# Designing an antibody Fv against a four helix bundle protein from Cyanophyceae

Target: MSTIHDFKDLKIWQKGMEIAEKCYFLTKLFPKDELYGMVQQIRRAAASIPANIAEGYGRRSTPEYIRFLNIAQGSINELQTHILLSQRVGLSNQKDLDLIRGCLRSIICYIQAP

Starting design (heavy chain H: and light chain L:, each numbered sequentially; unprefixed residues are the target's): VH: QVQLQESGPGLVKPSETLSLTCTVSGGSISDLIFSWGWIRQPPGKGLEWIGSIDIFGNTYYNPSLKSRVTISVDTSKNQFSLKMNSMTAADTAVYYCARIRIGNYSPSSTDVTIFFGYWGQGTLVTVSS VL: QSALTQPPSVSGAPGQRVAISCTGSSANIGAGYSVHWYQQLPRTAPKLLIYGNNRRPSGVPDRFSGSQSGTSASLVITGLQPEDEADYFCQSTDDSLKSTVFGTGTKVTVL

Structure prediction before any mutation:
Amino acid sequence: MSTIHDFKDLKIWQKGMEIAEKCYFLTKLFPKDELYGMVQQIRRAAASIPANIAEGYGRRSTPEYIRFLNIAQGSINELQTHILLSQRVGLSNQKDLDLIRGCLRSIICYIQAP
Amino acid sequence: QVQLQESGPGLVKPSETLSLTCTVSGGSISDLIFSWGWIRQPPGKGLEWIGSIDIFGNTYYNPSLKSRVTISVDTSKNQFSLKMNSMTAADTAVYYCARIRIGNYSPSSTDVTIFFGYWGQGTLVTVSS
Amino acid sequence: QSALTQPPSVSGAPGQRVAISCTGSSANIGAGYSVHWYQQLPRTAPKLLIYGNNRRPSGVPDRFSGSQSGTSASLVITGLQPEDEADYFCQSTDDSLKSTVFGTGTKVTVL
Repeated sequence: MSTIHDFKDLKIWQKGMEIAEKCYFLTKLFPKDELYGMVQQIRRAAASIPANIAEGYGRRSTPEYIRFLNIAQGSINELQTHILLSQRVGLSNQKDLDLIRGCLRSIICYIQAP
Repeated sequence: QVQLQESGPGLVKPSETLSLTCTVSGGSISDLIFSWGWIRQPPGKGLEWIGSIDIFGNTYYNPSLKSRVTISVDTSKNQFSLKMNSMTAADTAVYYCARIRIGNYSPSSTDVTIFFGYWGQGTLVTVSS
Repeated sequence: QSALTQPPSVSGAPGQRVAISCTGSSANIGAGYSVHWYQQLPRTAPKLLIYGNNRRPSGVPDRFSGSQSGTSASLVITGLQPEDEADYFCQSTDDSLKSTVFGTGTKVTVL
């Protein structure tokens, strides 16, 4: 039998959680005047990635699973935009950006696998 | 790299049941974004979709074959299978297993399409009279 | 019609451009279903060449391209190579049949 019996067993969900954790750590270093600006935006987009993966799994249907992966892809694009903007305005450095983008690439490759 | 390999008898008597198995290696059959299916090709002719199964157990069959076809999955063996009853000479073909991706993400059934990303090498099944 | 029709054969010299049509109907391509293309080299299994009308999987050269318009689709091979000699099948979904359908197939001959 398959070893996948819960969304927590999905490698892409685990990667999504890793990204969200990294984004929370990164945004802890942001100035307090960004708390309701970029911090909130980054954390919301990052948390939405694993949340949508988990919801798609719970629908018990491959078409529905894929539909929620596409919603997660939207959150990935949003997060990438915020991370890039944060680097451009000096809120984060290139090393932090590259680390998060590496994690996002693995999820993107999974979603786009033919 | 995912690989698919068909196995089963190459010869089936008329009226008997064909049973084929596809073994998946280099990847997990439990990956939720894929479905698993069967296509056949009579010698020198075109391709005909037989049916598919997702890991949740939902099955989809070519309506022209539906009454005779059963597709199943065994996740513990990383395999899926085809059974086709009441075989005739018209069923002589190369049988392929394949990994299927859903290409359209719309919830409407008119917007859904599938495509076959990876194929097995095929196995010739001859129905002898 | 419920089937996708392709010319039985097309040919070209090395370096030339060939096009393969896939003619459907309002029940399939005309209903908005994507078209996918497969290459079948002699005595081998089909291989995915184009999906979603115009997307190439990794490893497929950019001299292969696909397009869709109305009830029809087209596969274009530019810079034709000897190794492109194969059978080519289009594939889509048909509402009337409630089924996946394959095109009739086209043999490409390299002269």

All structures and outcomes here are computed predictions, untested by experiment.

## Variant 1

Q: What happens to binding with H:D31R+H:R101I?

A: It likely goes down. In CDR-H1, H:D31 hydrogen-bonds to Y110. In CDR-H3, H:R101 hydrogen-bonds to the backbone of I111 and A113 and rests against P114. Isoleucine's side chain cannot make such bonds, and arginine at H:31 reverses the charge. Either could matter, but the variant cannot be placed reliably.

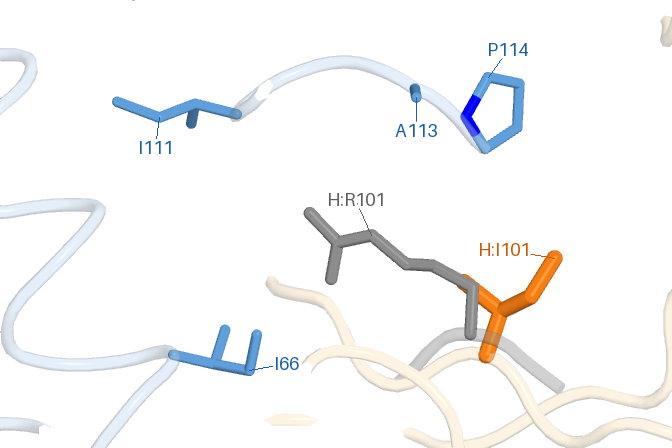
H:R101I near I66, I111, A113 and P114, with the old side chain gray, the new one orange and target residues blue. Throughout, dashed lines are the polar contacts of just the one model drawn; the text counts only contacts that most of the models share.

## Variant 2

Q: Is H:D54T+H:F56S worth making?

A: Probably not; binding is predicted to fall sharply. In CDR-H2, H:D54 sits against T62, while H:F56 covers R60, S61 and T62. Serine offers little of that ring's surface, a plausible cause, though no dependable bound structure emerges.

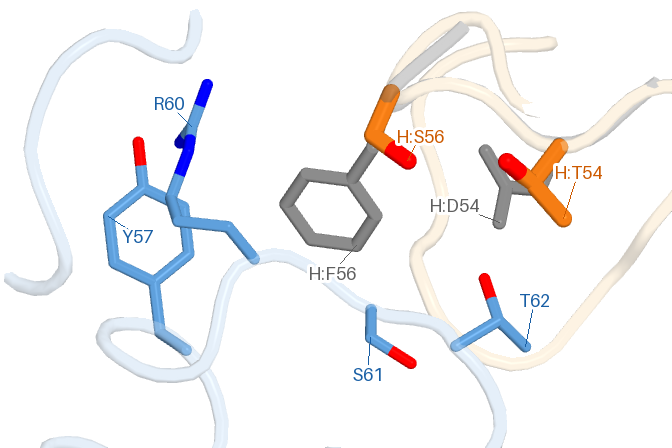
H:D54T+H:F56S laid onto the working design's pose, beside Y57, R60, S61 and T62.

## Variant 3

Q: What is the predicted effect of H:D54T+H:F115I on binding?

A: Neutral. H:T54 keeps the contact with T62, while isoleucine only grazes P114, where the CDR-H3 ring of H:F115 rested. Since H:D54T is tolerated here, H:F56S becomes the likelier culprit in variant 2. The starting sequence remains the working design.

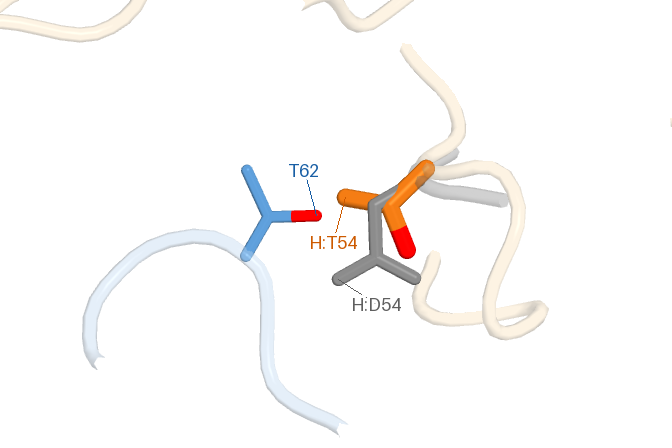
H:D54T beside T62.

## Variant 4

Q: Is H:S30A+L:Y51F likely to hurt the interaction?

A: No, it probably stays the same. Alanine loses only the faint touch between H:S30, in CDR-H1, and S2. The framework ring at L:51 still lies against P114, suggesting its hydroxyl is dispensable. Neither substitution is kept.

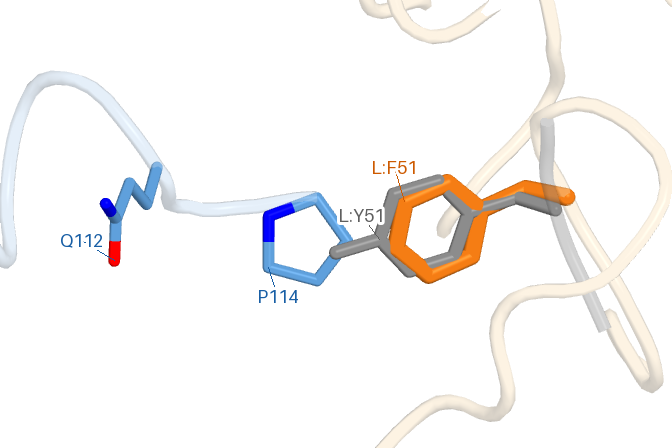
L:Y51F near Q112 and P114.

## Variant 5

Q: What happens to binding with H:I102V+H:G103T?

A: It likely goes up. In CDR-H3, the smaller valine preserves isoleucine's packing against T62, P63 and I66. Threonine brushes I66, where glycine had no stable contact, and may also stiffen the loop. The contacts change too little to explain much, but both substitutions enter the working design.

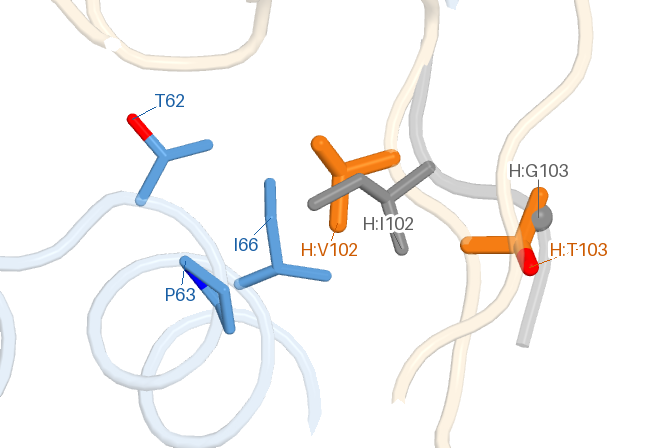
H:I102V+H:G103T beside T62, P63 and I66.

## Variant 6

Q: Would H:D54N+H:F56I be worthwhile?

A: Probably not; a large drop in binding is predicted. In the working design, H:D54 hydrogen-bonds to the T62 backbone and H:F56 lies against Y57, R60 and S61. Asparagine can still hydrogen-bond, so losing the flat ring seems the likelier problem, although the variant's placement is uncertain.

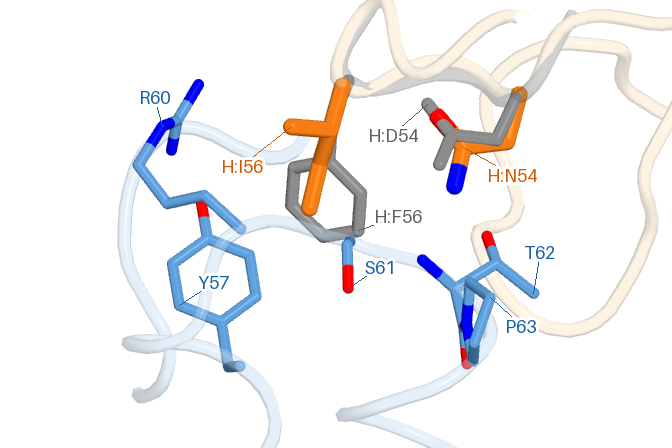
H:D54N+H:F56I laid onto the working design's pose, near Y57 and R60 through P63.

## Variant 7

Q: How is H:L32E+H:D54R predicted to affect binding?

A: Negatively, and strongly so. H:L32, in CDR-H1, nestles among L10, Y57 and Y65, its backbone hydrogen-bonded to T62. Glutamate would put a charge in this hydrophobic patch, while arginine at H:54 could crowd T62. Without a trustworthy pose, both explanations remain inferences.

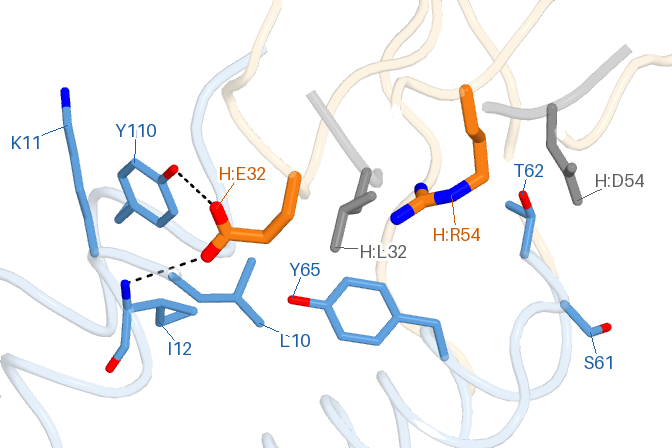
H:L32E+H:D54R near L10, S61, T62, Y65 and Y110.

## Variant 8

Q: Could you tell me whether H:I33F+H:R101V is likely to hurt?

A: Yes, it likely hurts badly. H:I33, in CDR-H1, fits against Y65, I66 and Y110, where phenylalanine may be too bulky. Valine, like isoleucine in variant 1, cannot reproduce H:R101's hydrogen bonds. No convincing complex is predicted, and neither substitution is isolated.

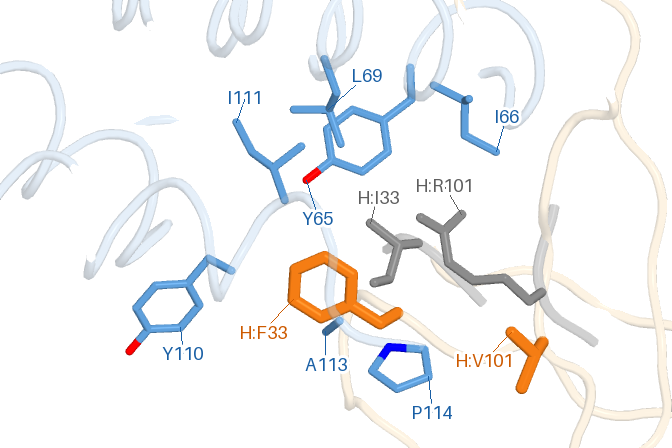
H:I33F+H:R101V near Y65, I66, Y110, I111, A113 and P114.

## Variant 9

Q: What does H:S30D+H:F115Y do to binding?

A: It likely raises it. H:S30 has no lasting contact in the working design, whereas aspartate skims S2, T3 and I4. Tyrosine keeps a ring against P114, though H:V102 loses P63. These small changes leave the predicted gain largely unexplained. Both substitutions are carried forward.

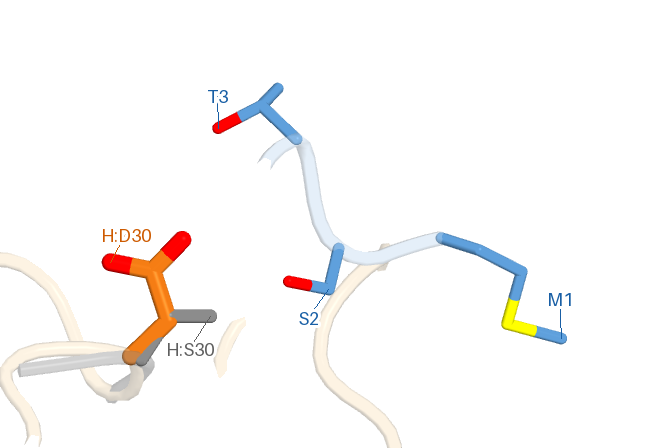
H:S30D near M1, S2 and T3.

## Variant 10

Q: Is H:L32Y+H:Y60T worth it?

A: Probably not; binding is predicted to fall. Tyrosine at H:32 retains leucine's contacts and adds I4, while threonine gives up the light touch of H:Y60, in CDR-H2, on S61 and P63. Contacts also appear elsewhere, including a hydrogen bond from H:R99 to the P114 backbone, so the contacts do not readily explain the decline.

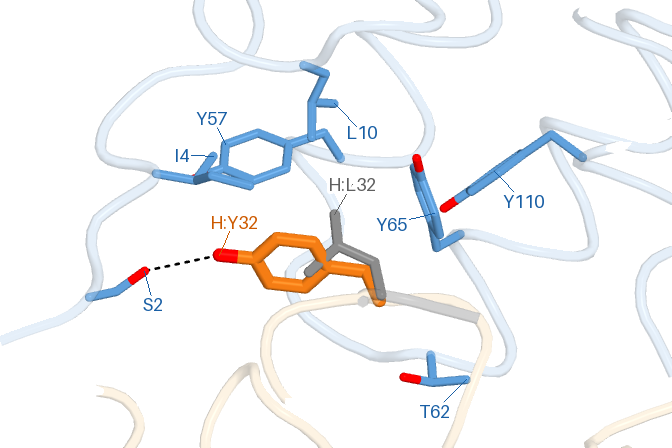
H:L32Y near I4, L10, Y57, T62 and Y65.

## Variant 11

Q: What is the expected effect of H:S35G+H:F56S on binding?

A: Negative, by a wide margin. Glycine removes the slight contact of H:S35, in CDR-H1, with T62. Serine at H:56 merely grazes R60, abandoning Y57 and S61. H:D54 also loses T62 and H:L32 loses L10, despite new CDR-H1 contacts with L69, Y110 and A113. The ring may therefore help seat its neighbours.

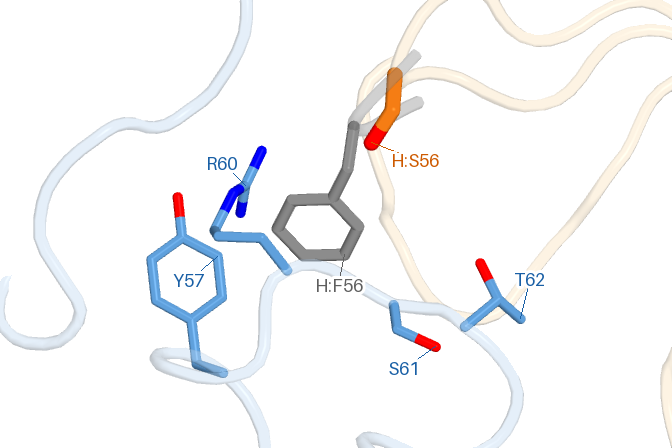
H:F56S beside Y57, R60, S61 and T62.

## Variant 12

Q: Is H:F56L+H:Y60D likely to harm the interaction?

A: Yes, it likely does. Leucine loses Y57 and only brushes R60 and S61, while aspartate drops H:Y60's faint contacts. The binder shifts: H:I33 trades Y65 and I66 for L69, and H:L32 leaves L10. Hydrophobicity alone seems insufficient at H:56, though H:Y60D may share the blame.

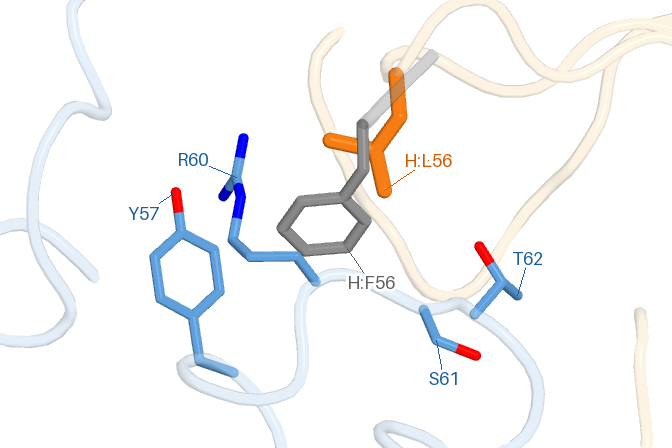
H:F56L beside Y57, R60, S61 and T62.

## Variant 13

Q: What happens to binding with H:D30N+H:F56I?

A: It likely goes down steeply. Asparagine neutralizes H:D30, which only skims S2 through I4, and isoleucine again replaces the ring against Y57, R60 and S61. The pose is unresolved, but the echo of variant 6 points toward H:F56I.

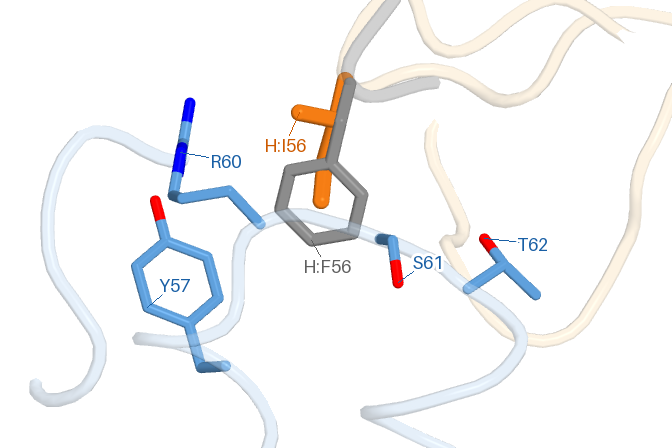
H:F56I laid onto the working design's pose, beside Y57, R60, S61 and T62.

## Variant 14

Q: Is H:N104L+H:Y105S worth trying?

A: Probably, yes; a gain in binding is predicted. In CDR-H3, leucine packs against I66 and N70, which asparagine only grazed, plausibly suiting the nonpolar I66 better. Serine gives up tyrosine's contact with R67, but the H:T110 backbone now hydrogen-bonds to R67 and H:V112 meets P63. The loop may settle more closely, though credit cannot be divided. Both substitutions are kept.

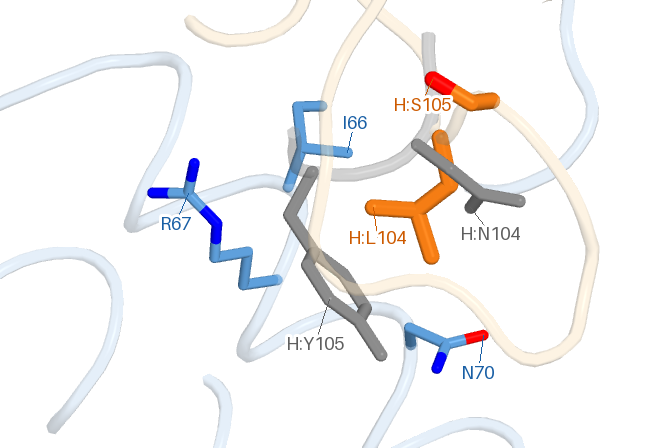
H:N104L+H:Y105S near I66, R67 and N70.

## What this target wants

The best design is variant 14, carrying H:S30D+H:I102V+H:G103T+H:N104L+H:Y105S+H:F115Y. It is predicted to bind far better than the start, with moderate confidence in the modelled interface.

Final design: VH: QVQLQESGPGLVKPSETLSLTCTVSGGSIDDLIFSWGWIRQPPGKGLEWIGSIDIFGNTYYNPSLKSRVTISVDTSKNQFSLKMNSMTAADTAVYYCARIRVTLSSPSSTDVTIYFGYWGQGTLVTVSS VL: QSALTQPPSVSGAPGQRVAISCTGSSANIGAGYSVHWYQQLPRTAPKLLIYGNNRRPSGVPDRFSGSQSGTSASLVITGLQPEDEADYFCQSTDDSLKSTVFGTGTKVTVL

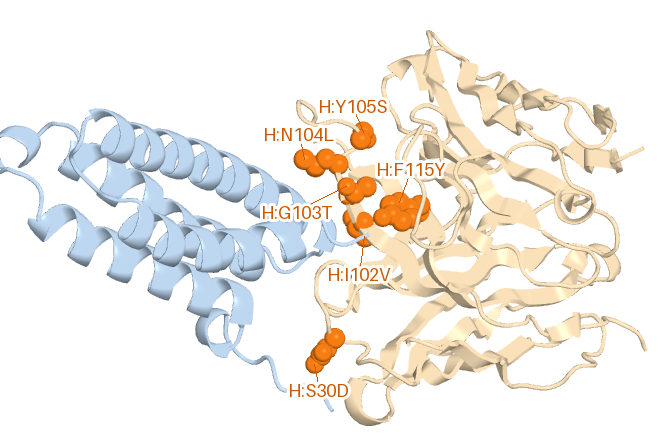
The final complex, with the target pale blue, the binder pale orange and side chains that differ from the start as orange spheres.

The predictions favor keeping phenylalanine at H:56 against Y57, R60 and S61; every variant replacing it fares worse, although each carries another substitution. They also favor aliphatic side chains along the target's helical surface: H:L32 against L10, Y57 and Y65, H:I33 against Y65, I66 and Y110, H:V102 against T62 and I66, and H:L104 against I66 and N70.

Around that core, the favored design keeps hydrogen bonds from H:D31 to Y110, H:D54 to the T62 backbone and H:R101 to the backbone of I111 and A113. H:Y60 meets P63, and the rings of H:Y115 and L:Y51 rest on P114. Threonine at H:54, isoleucine at H:115 and phenylalanine at L:51 appear tolerable.

On the evidence of paired substitutions, the predictions argue against small or aliphatic residues at H:56, charge or extra bulk at H:32, an aromatic ring at H:33, arginine at H:31 or H:54, aliphatic replacements for H:R101, and small polar replacements for H:Y60.